Interface mutations in an antibody Fv designed against a family I36 peptidase inhibitor

The target was a peptidase inhibitor family I36 protein from Actinomycetes, with the sequence: MPTAAASASECGGGLVCIFNEANFGGFLGSRGPGIGIMNVSRNANDKMSSWINNTGGHAAWYQHANGGGKCHTMTPFSNNNYVGWWSNDTLTSWRTNRGC

The starting antibody Fv had the sequence: VH: EVQLVQSGAEVKKPGSSVKVSCKASGGSFSNYGVSWVRQAPGQGLEWMGVIVPINGVTNYAQKFQGRVTITADESTSTAYMELSSLRSEDTAVYYCARLLYNQDDEHYELYWGQGTLVTVSS VL: NFMLTQPHSVSESPGKTVTISCTRSSGDIGDFYVQWYQQRPGSAPTTVIYDDNKRPSGVPDRFSGSIDSSSNSASLTISGLKTEDEADYYCQSAGSGKAEIVFGGGTKLTVL

All structures and outcomes described here were computed predictions, and none was confirmed by experiment.

The first mutant combined H:N31→T and H:Y32→I in CDR-H1 (H: and L: mark the heavy and light chains, target residues have no prefix, and each chain is numbered sequentially). H:N31 had packed against N79 and hydrogen-bonded to it through the backbone, while H:Y32 had rested on S78. The pair was predicted to diminish binding, and the starting design remained the current lead. No reliable pose emerged to explain the loss.

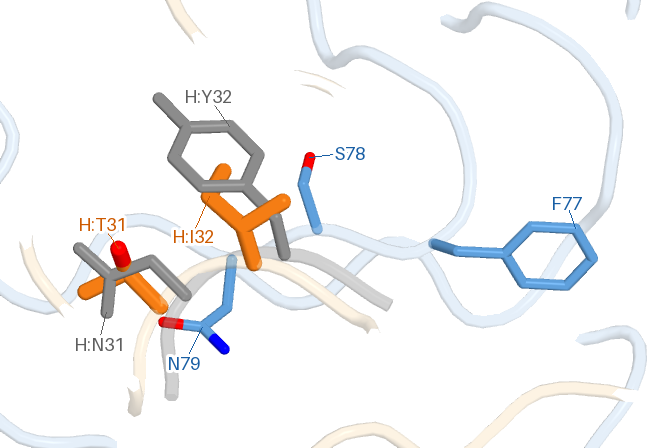
H:N31→T and H:Y32→I beside F77, S78 and N79, with old side chains in gray, new ones in orange and target residues in blue. Here and below, any dashes link polar atoms that lie close in one sampled model; a bond that most other predictions lack is treated as absent in the text.

In CDR-H3, H:Y108→E replaced a tyrosine that had leaned on T75. Predicted affinity was much higher, and this mutant became the current lead. The glutamate packed against the target histidine H58 and hydrogen-bonded to it, suggesting that a carboxylate suited the imidazole. Elsewhere, contacts appeared with A8, N54 and T73, although a hydrogen bond to N79 was lost.

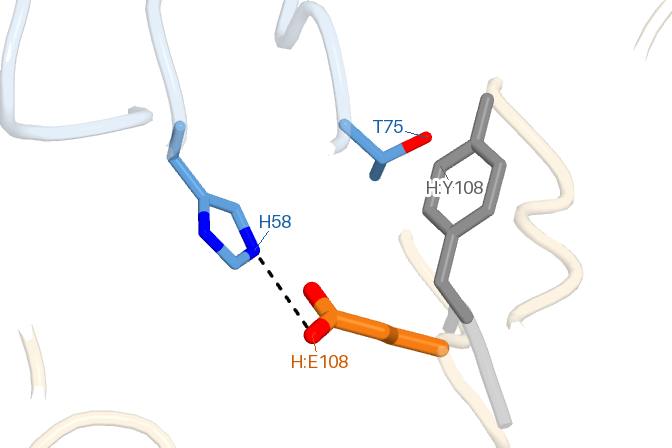
H:Y108→E with H58 and T75.

The next mutant paired H:Q103→E with the reversion H:E108→Y. The glutamine had only grazed T73, whereas the glutamate had bonded to H58. This combination underperformed badly in silico and was discarded. H:E103 hydrogen-bonded to H72 and the tyrosine to H58, while contacts with A8 and G99 disappeared. A bond to H58 was apparently insufficient by itself, but either mutation could have caused the decline.

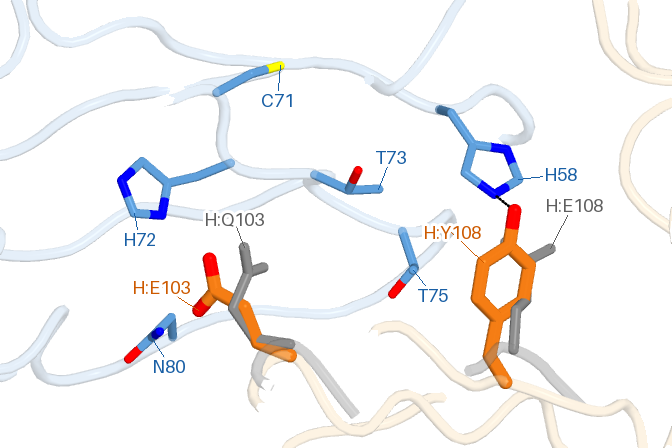
H:Q103→E and H:E108→Y near H58, H72, T73 and T75.

H:G33→A added a methyl group to a CDR-H1 residue whose backbone had hydrogen-bonded to that of F77. It was predicted to destabilize the complex severely, so glycine stayed. The pose was uncertain, but such a close backbone approach may have left little room for a side chain.

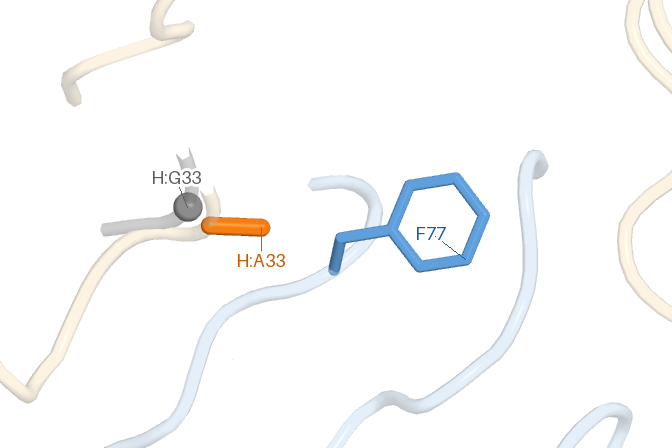
H:G33→A next to F77.

H:I54→V, in CDR-H2, was then combined with H:E108→Y, altering residues that had contacted F24 and H58, respectively. Predicted affinity fell far below that of the current lead. No dependable structure was obtained, although the recurrence of the reversion cast suspicion on the loss of glutamate.

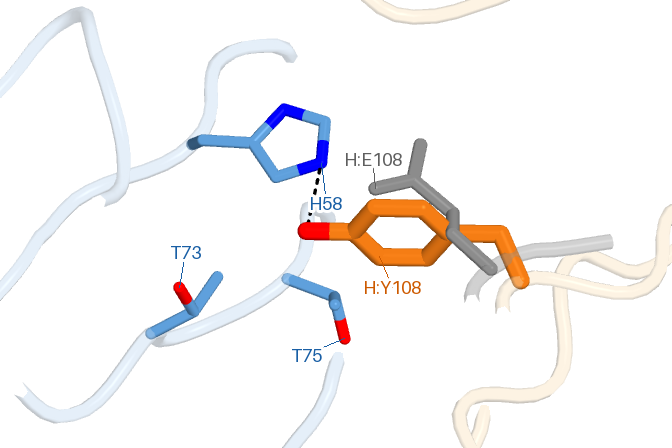
H:E108→Y with H58, T73 and T75.

Another mutant joined H:I54→V to H:Y101→E in CDR-H3. The isoleucine had touched F24, and the tyrosine had lain against T73 and T75. The pair was predicted to diminish binding sharply and was dropped. Without a trustworthy pose, the effects of the smaller side chain and the added charge remained unclear.

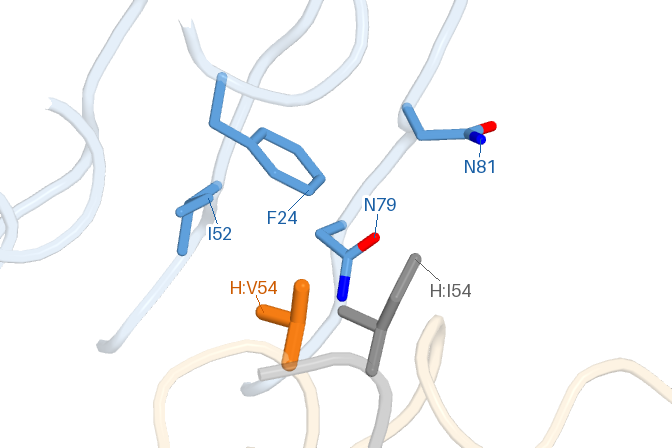
H:I54→V among F24, I52, N79 and N81.

In the light chain, L:Y33→T in CDR-L1 accompanied L:D51→L in CDR-L2. The tyrosine had packed against H58 and R98 and bonded to the G99 backbone, while the aspartate had scarcely reached H58. The mutant outperformed the current lead in silico, and both mutations were carried forward. Threonine kept the packing and hydrogen-bonded to H58, leucine settled against that histidine, and H:E108 gained a bond to T75. Closer enclosure of H58 plausibly helped, though neither mutation could be credited alone.

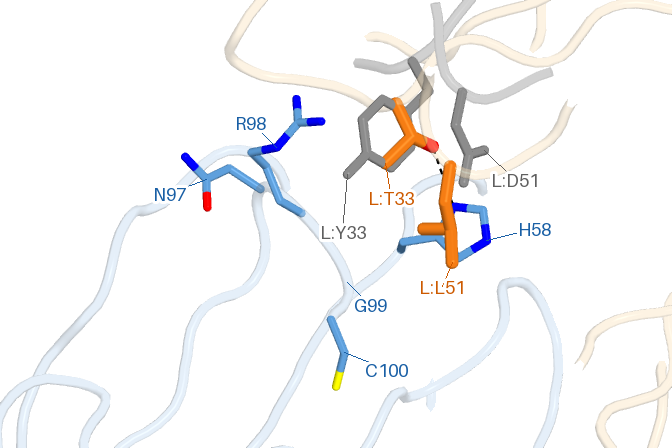
L:Y33→T and L:D51→L around H58, R98 and G99.

H:V52→N placed an amide in CDR-H2, where valine had contacted F77. The change was predicted to boost binding and entered the current lead. The asparagine hydrogen-bonded to N54 and N79, and the nearby H:I54 and H:V57 gained packing contacts. An amide can both donate and accept hydrogen bonds, which probably suited these target asparagines enough to offset the bonds that H:N31 lost to N79 and N81.

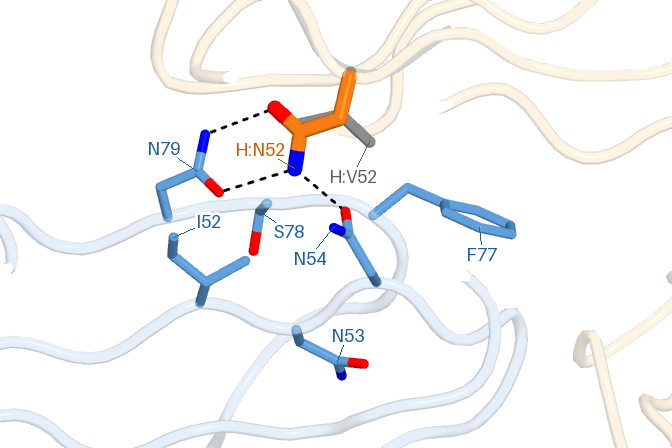
H:V52→N with N54, F77 and N79.

In CDR-L3, L:I101→Y put an aromatic ring where isoleucine had touched G56 and F77. Predicted affinity was lower, and isoleucine was retained. Tyrosine kept G56 but lost F77, and contacts with N79, T75 and P33 also lapsed. Despite new packing elsewhere, the bulkier residue may have shifted the Fv into a poorer fit.

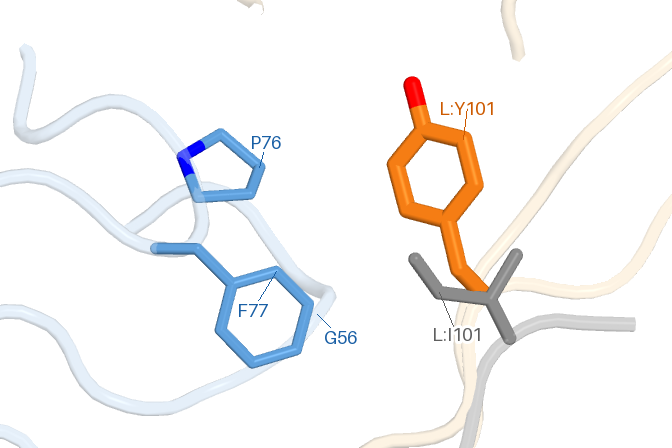
L:I101→Y beside G56, P76 and F77.

H:Y101→T shortened a residue that by now only brushed T73 and T75. The mutant underperformed the current lead by a wide margin in silico. Threonine made marginal contact with T75, so local contacts explained little. However, the salt bridge between H:E106 and K70 vanished, hinting that tyrosine had supported the shape of CDR-H3.

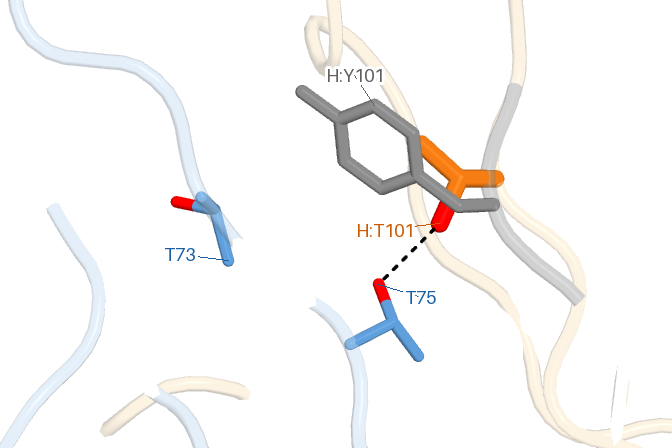
H:Y101→T with T73 and T75.

H:G33→I introduced a branched side chain at the glycine paired with the F77 backbone. Strong destabilization of the complex was predicted, and the mutation was rejected. The backbone bond survived and isoleucine packed against F77, but H:N31, H:V57 and H:E108 lost contacts with N79, N54 and T75, respectively. Taken with the alanine result, this suggested that a side chain here disturbed the surrounding fit.

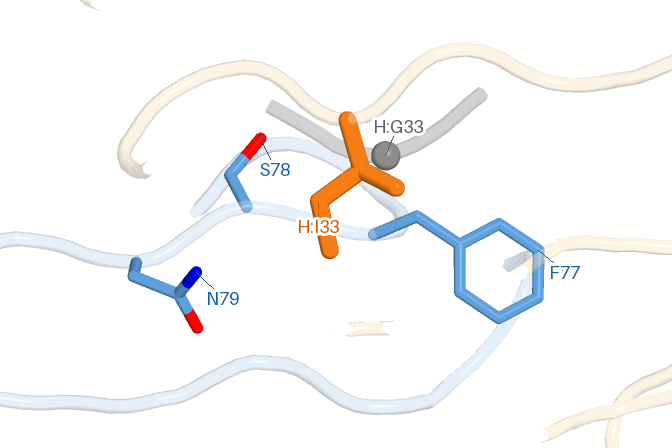
H:G33→I near F77, S78 and N79.

H:N52→I and H:Y101→N together replaced the asparagine bonded to N54 and N79 and the tyrosine skirting T73 and T75. Predicted affinity was far lower, leaving the current lead unchanged. Isoleucine exchanged those bonds for packing against F77, while H:N101 bonded to T75, and the K70 salt bridge again disappeared. Earlier mutants at both positions suggested that each change could have contributed.

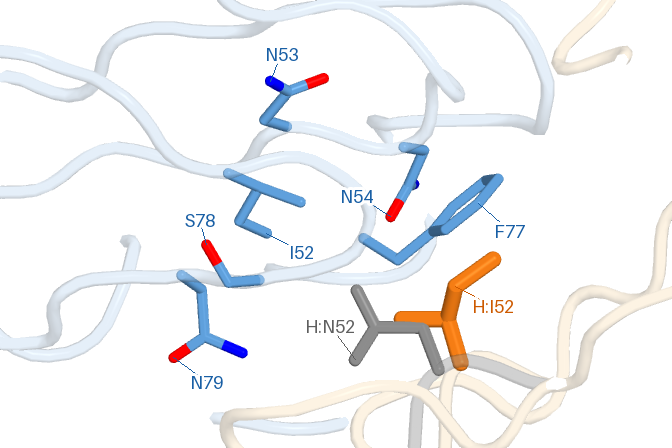
H:N52→I with N54, F77 and N79.

H:Y101→R substituted a long, positively charged side chain for the same tyrosine at the fringe of T73 and T75. Predicted affinity was essentially unchanged, and tyrosine was kept. Arginine packed against W51 and T75 and hydrogen-bonded to S78 and the N79 backbone, while H:E108 lost its packing against T75. The cost of ordering and desolvating arginine may have cancelled the gains. Unlike the threonine and asparagine mutants, this one preserved the K70 salt bridge, consistent with a large residue supporting the loop.

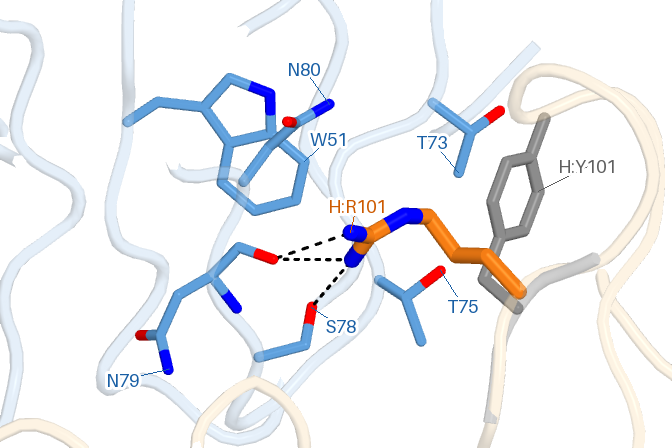
H:Y101→R among W51, T75, S78 and N79.

H:I54→V was next examined alone, trimming a side chain that had rested on F24 and N79. It performed about as well as the current lead in silico and was not adopted. Valine retained both contacts and added I52, so either branched hydrophobic residue seemed adequate. This pointed to H:E108→Y and H:Y101→E as the likelier liabilities in the earlier pairs, although those had a different background.

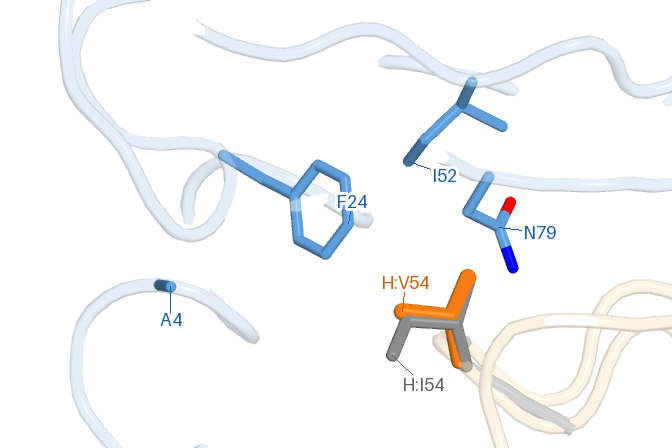
H:I54→V with A4, F24, I52 and N79.

H:E108→Q was combined with L:G97→L in CDR-L3. The glutamate had hydrogen-bonded to H58 and T75, and the glycine had lain just within reach of P33. The pair was predicted to destabilize the complex and was set aside. Glutamine held H58 but lost T75, leucine found no steady partner, and the K70 salt bridge was absent. A preference for the carboxylate would fit, but the leucine's effect could not be separated.

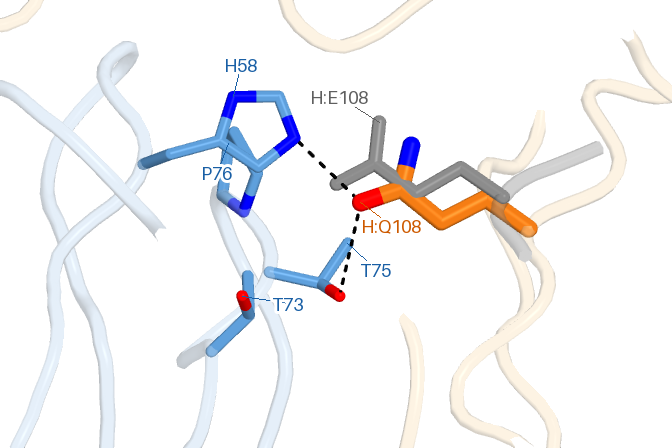
H:E108→Q beside H58, T73, T75 and P76.

H:E106→D removed one methylene from the CDR-H3 glutamate that had formed the salt bridge with K70. The mutation was predicted to diminish binding, so glutamate remained. Aspartate made no persistent target contact, probably because it held the same charge too far from the lysine.

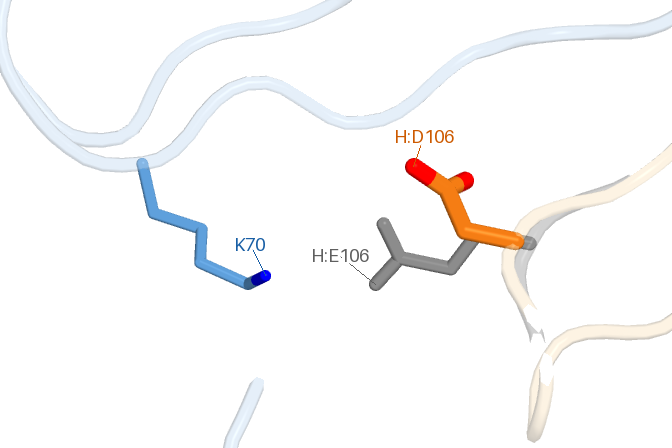
H:E106→D with K70.

The best design overall carried H:V52→N, H:Y108→E, L:Y33→T and L:D51→L, and its predicted affinity was far higher than that of the starting Fv. Its sequence was: VH: EVQLVQSGAEVKKPGSSVKVSCKASGGSFSNYGVSWVRQAPGQGLEWMGVINPINGVTNYAQKFQGRVTITADESTSTAYMELSSLRSEDTAVYYCARLLYNQDDEHEELYWGQGTLVTVSS VL: NFMLTQPHSVSESPGKTVTISCTRSSGDIGDFTVQWYQQRPGSAPTTVIYLDNKRPSGVPDRFSGSIDSSSNSASLTISGLKTEDEADYYCQSAGSGKAEIVFGGGTKLTVL

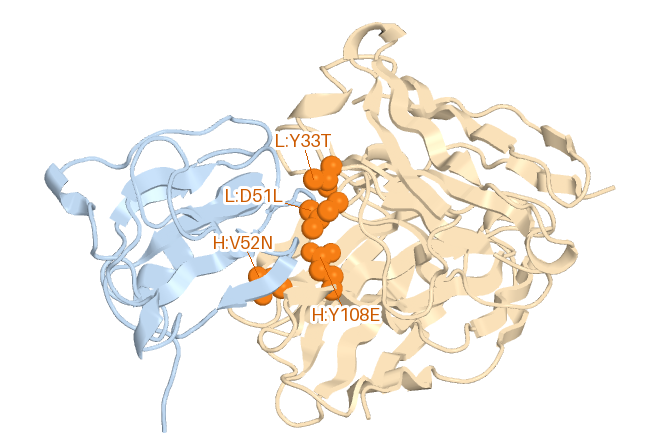
The final complex, with the target in pale blue, the Fv in pale orange and side chains that differ from the start as orange spheres.

Taken together, the predictions favored a binder that surrounded H58, with glutamate at H:108 bonding to both H58 and T75, supported by the pairing of threonine at L:33 and leucine at L:51. Along the stretch from F77 to N79, they favored backbone pairing through H:N31 and H:G33, an asparagine at H:52 linking N54 and N79, and isoleucine over tyrosine at L:101. Either isoleucine or valine at H:54 served to cover F24. The basic residues were met by acids, K70 by a full-length glutamate at H:106 and R98 by L:D52, which was never varied.

The predictions also favored a large residue, tyrosine or arginine, at H:101. They argued against adding a side chain at H:33, shortening H:101 or H:106, restoring tyrosine at H:108, or combining H:N31→T with H:Y32→I. Extra contacts alone did not ensure higher predicted affinity, particularly when they came at the expense of existing interactions with N79, T75 or K70.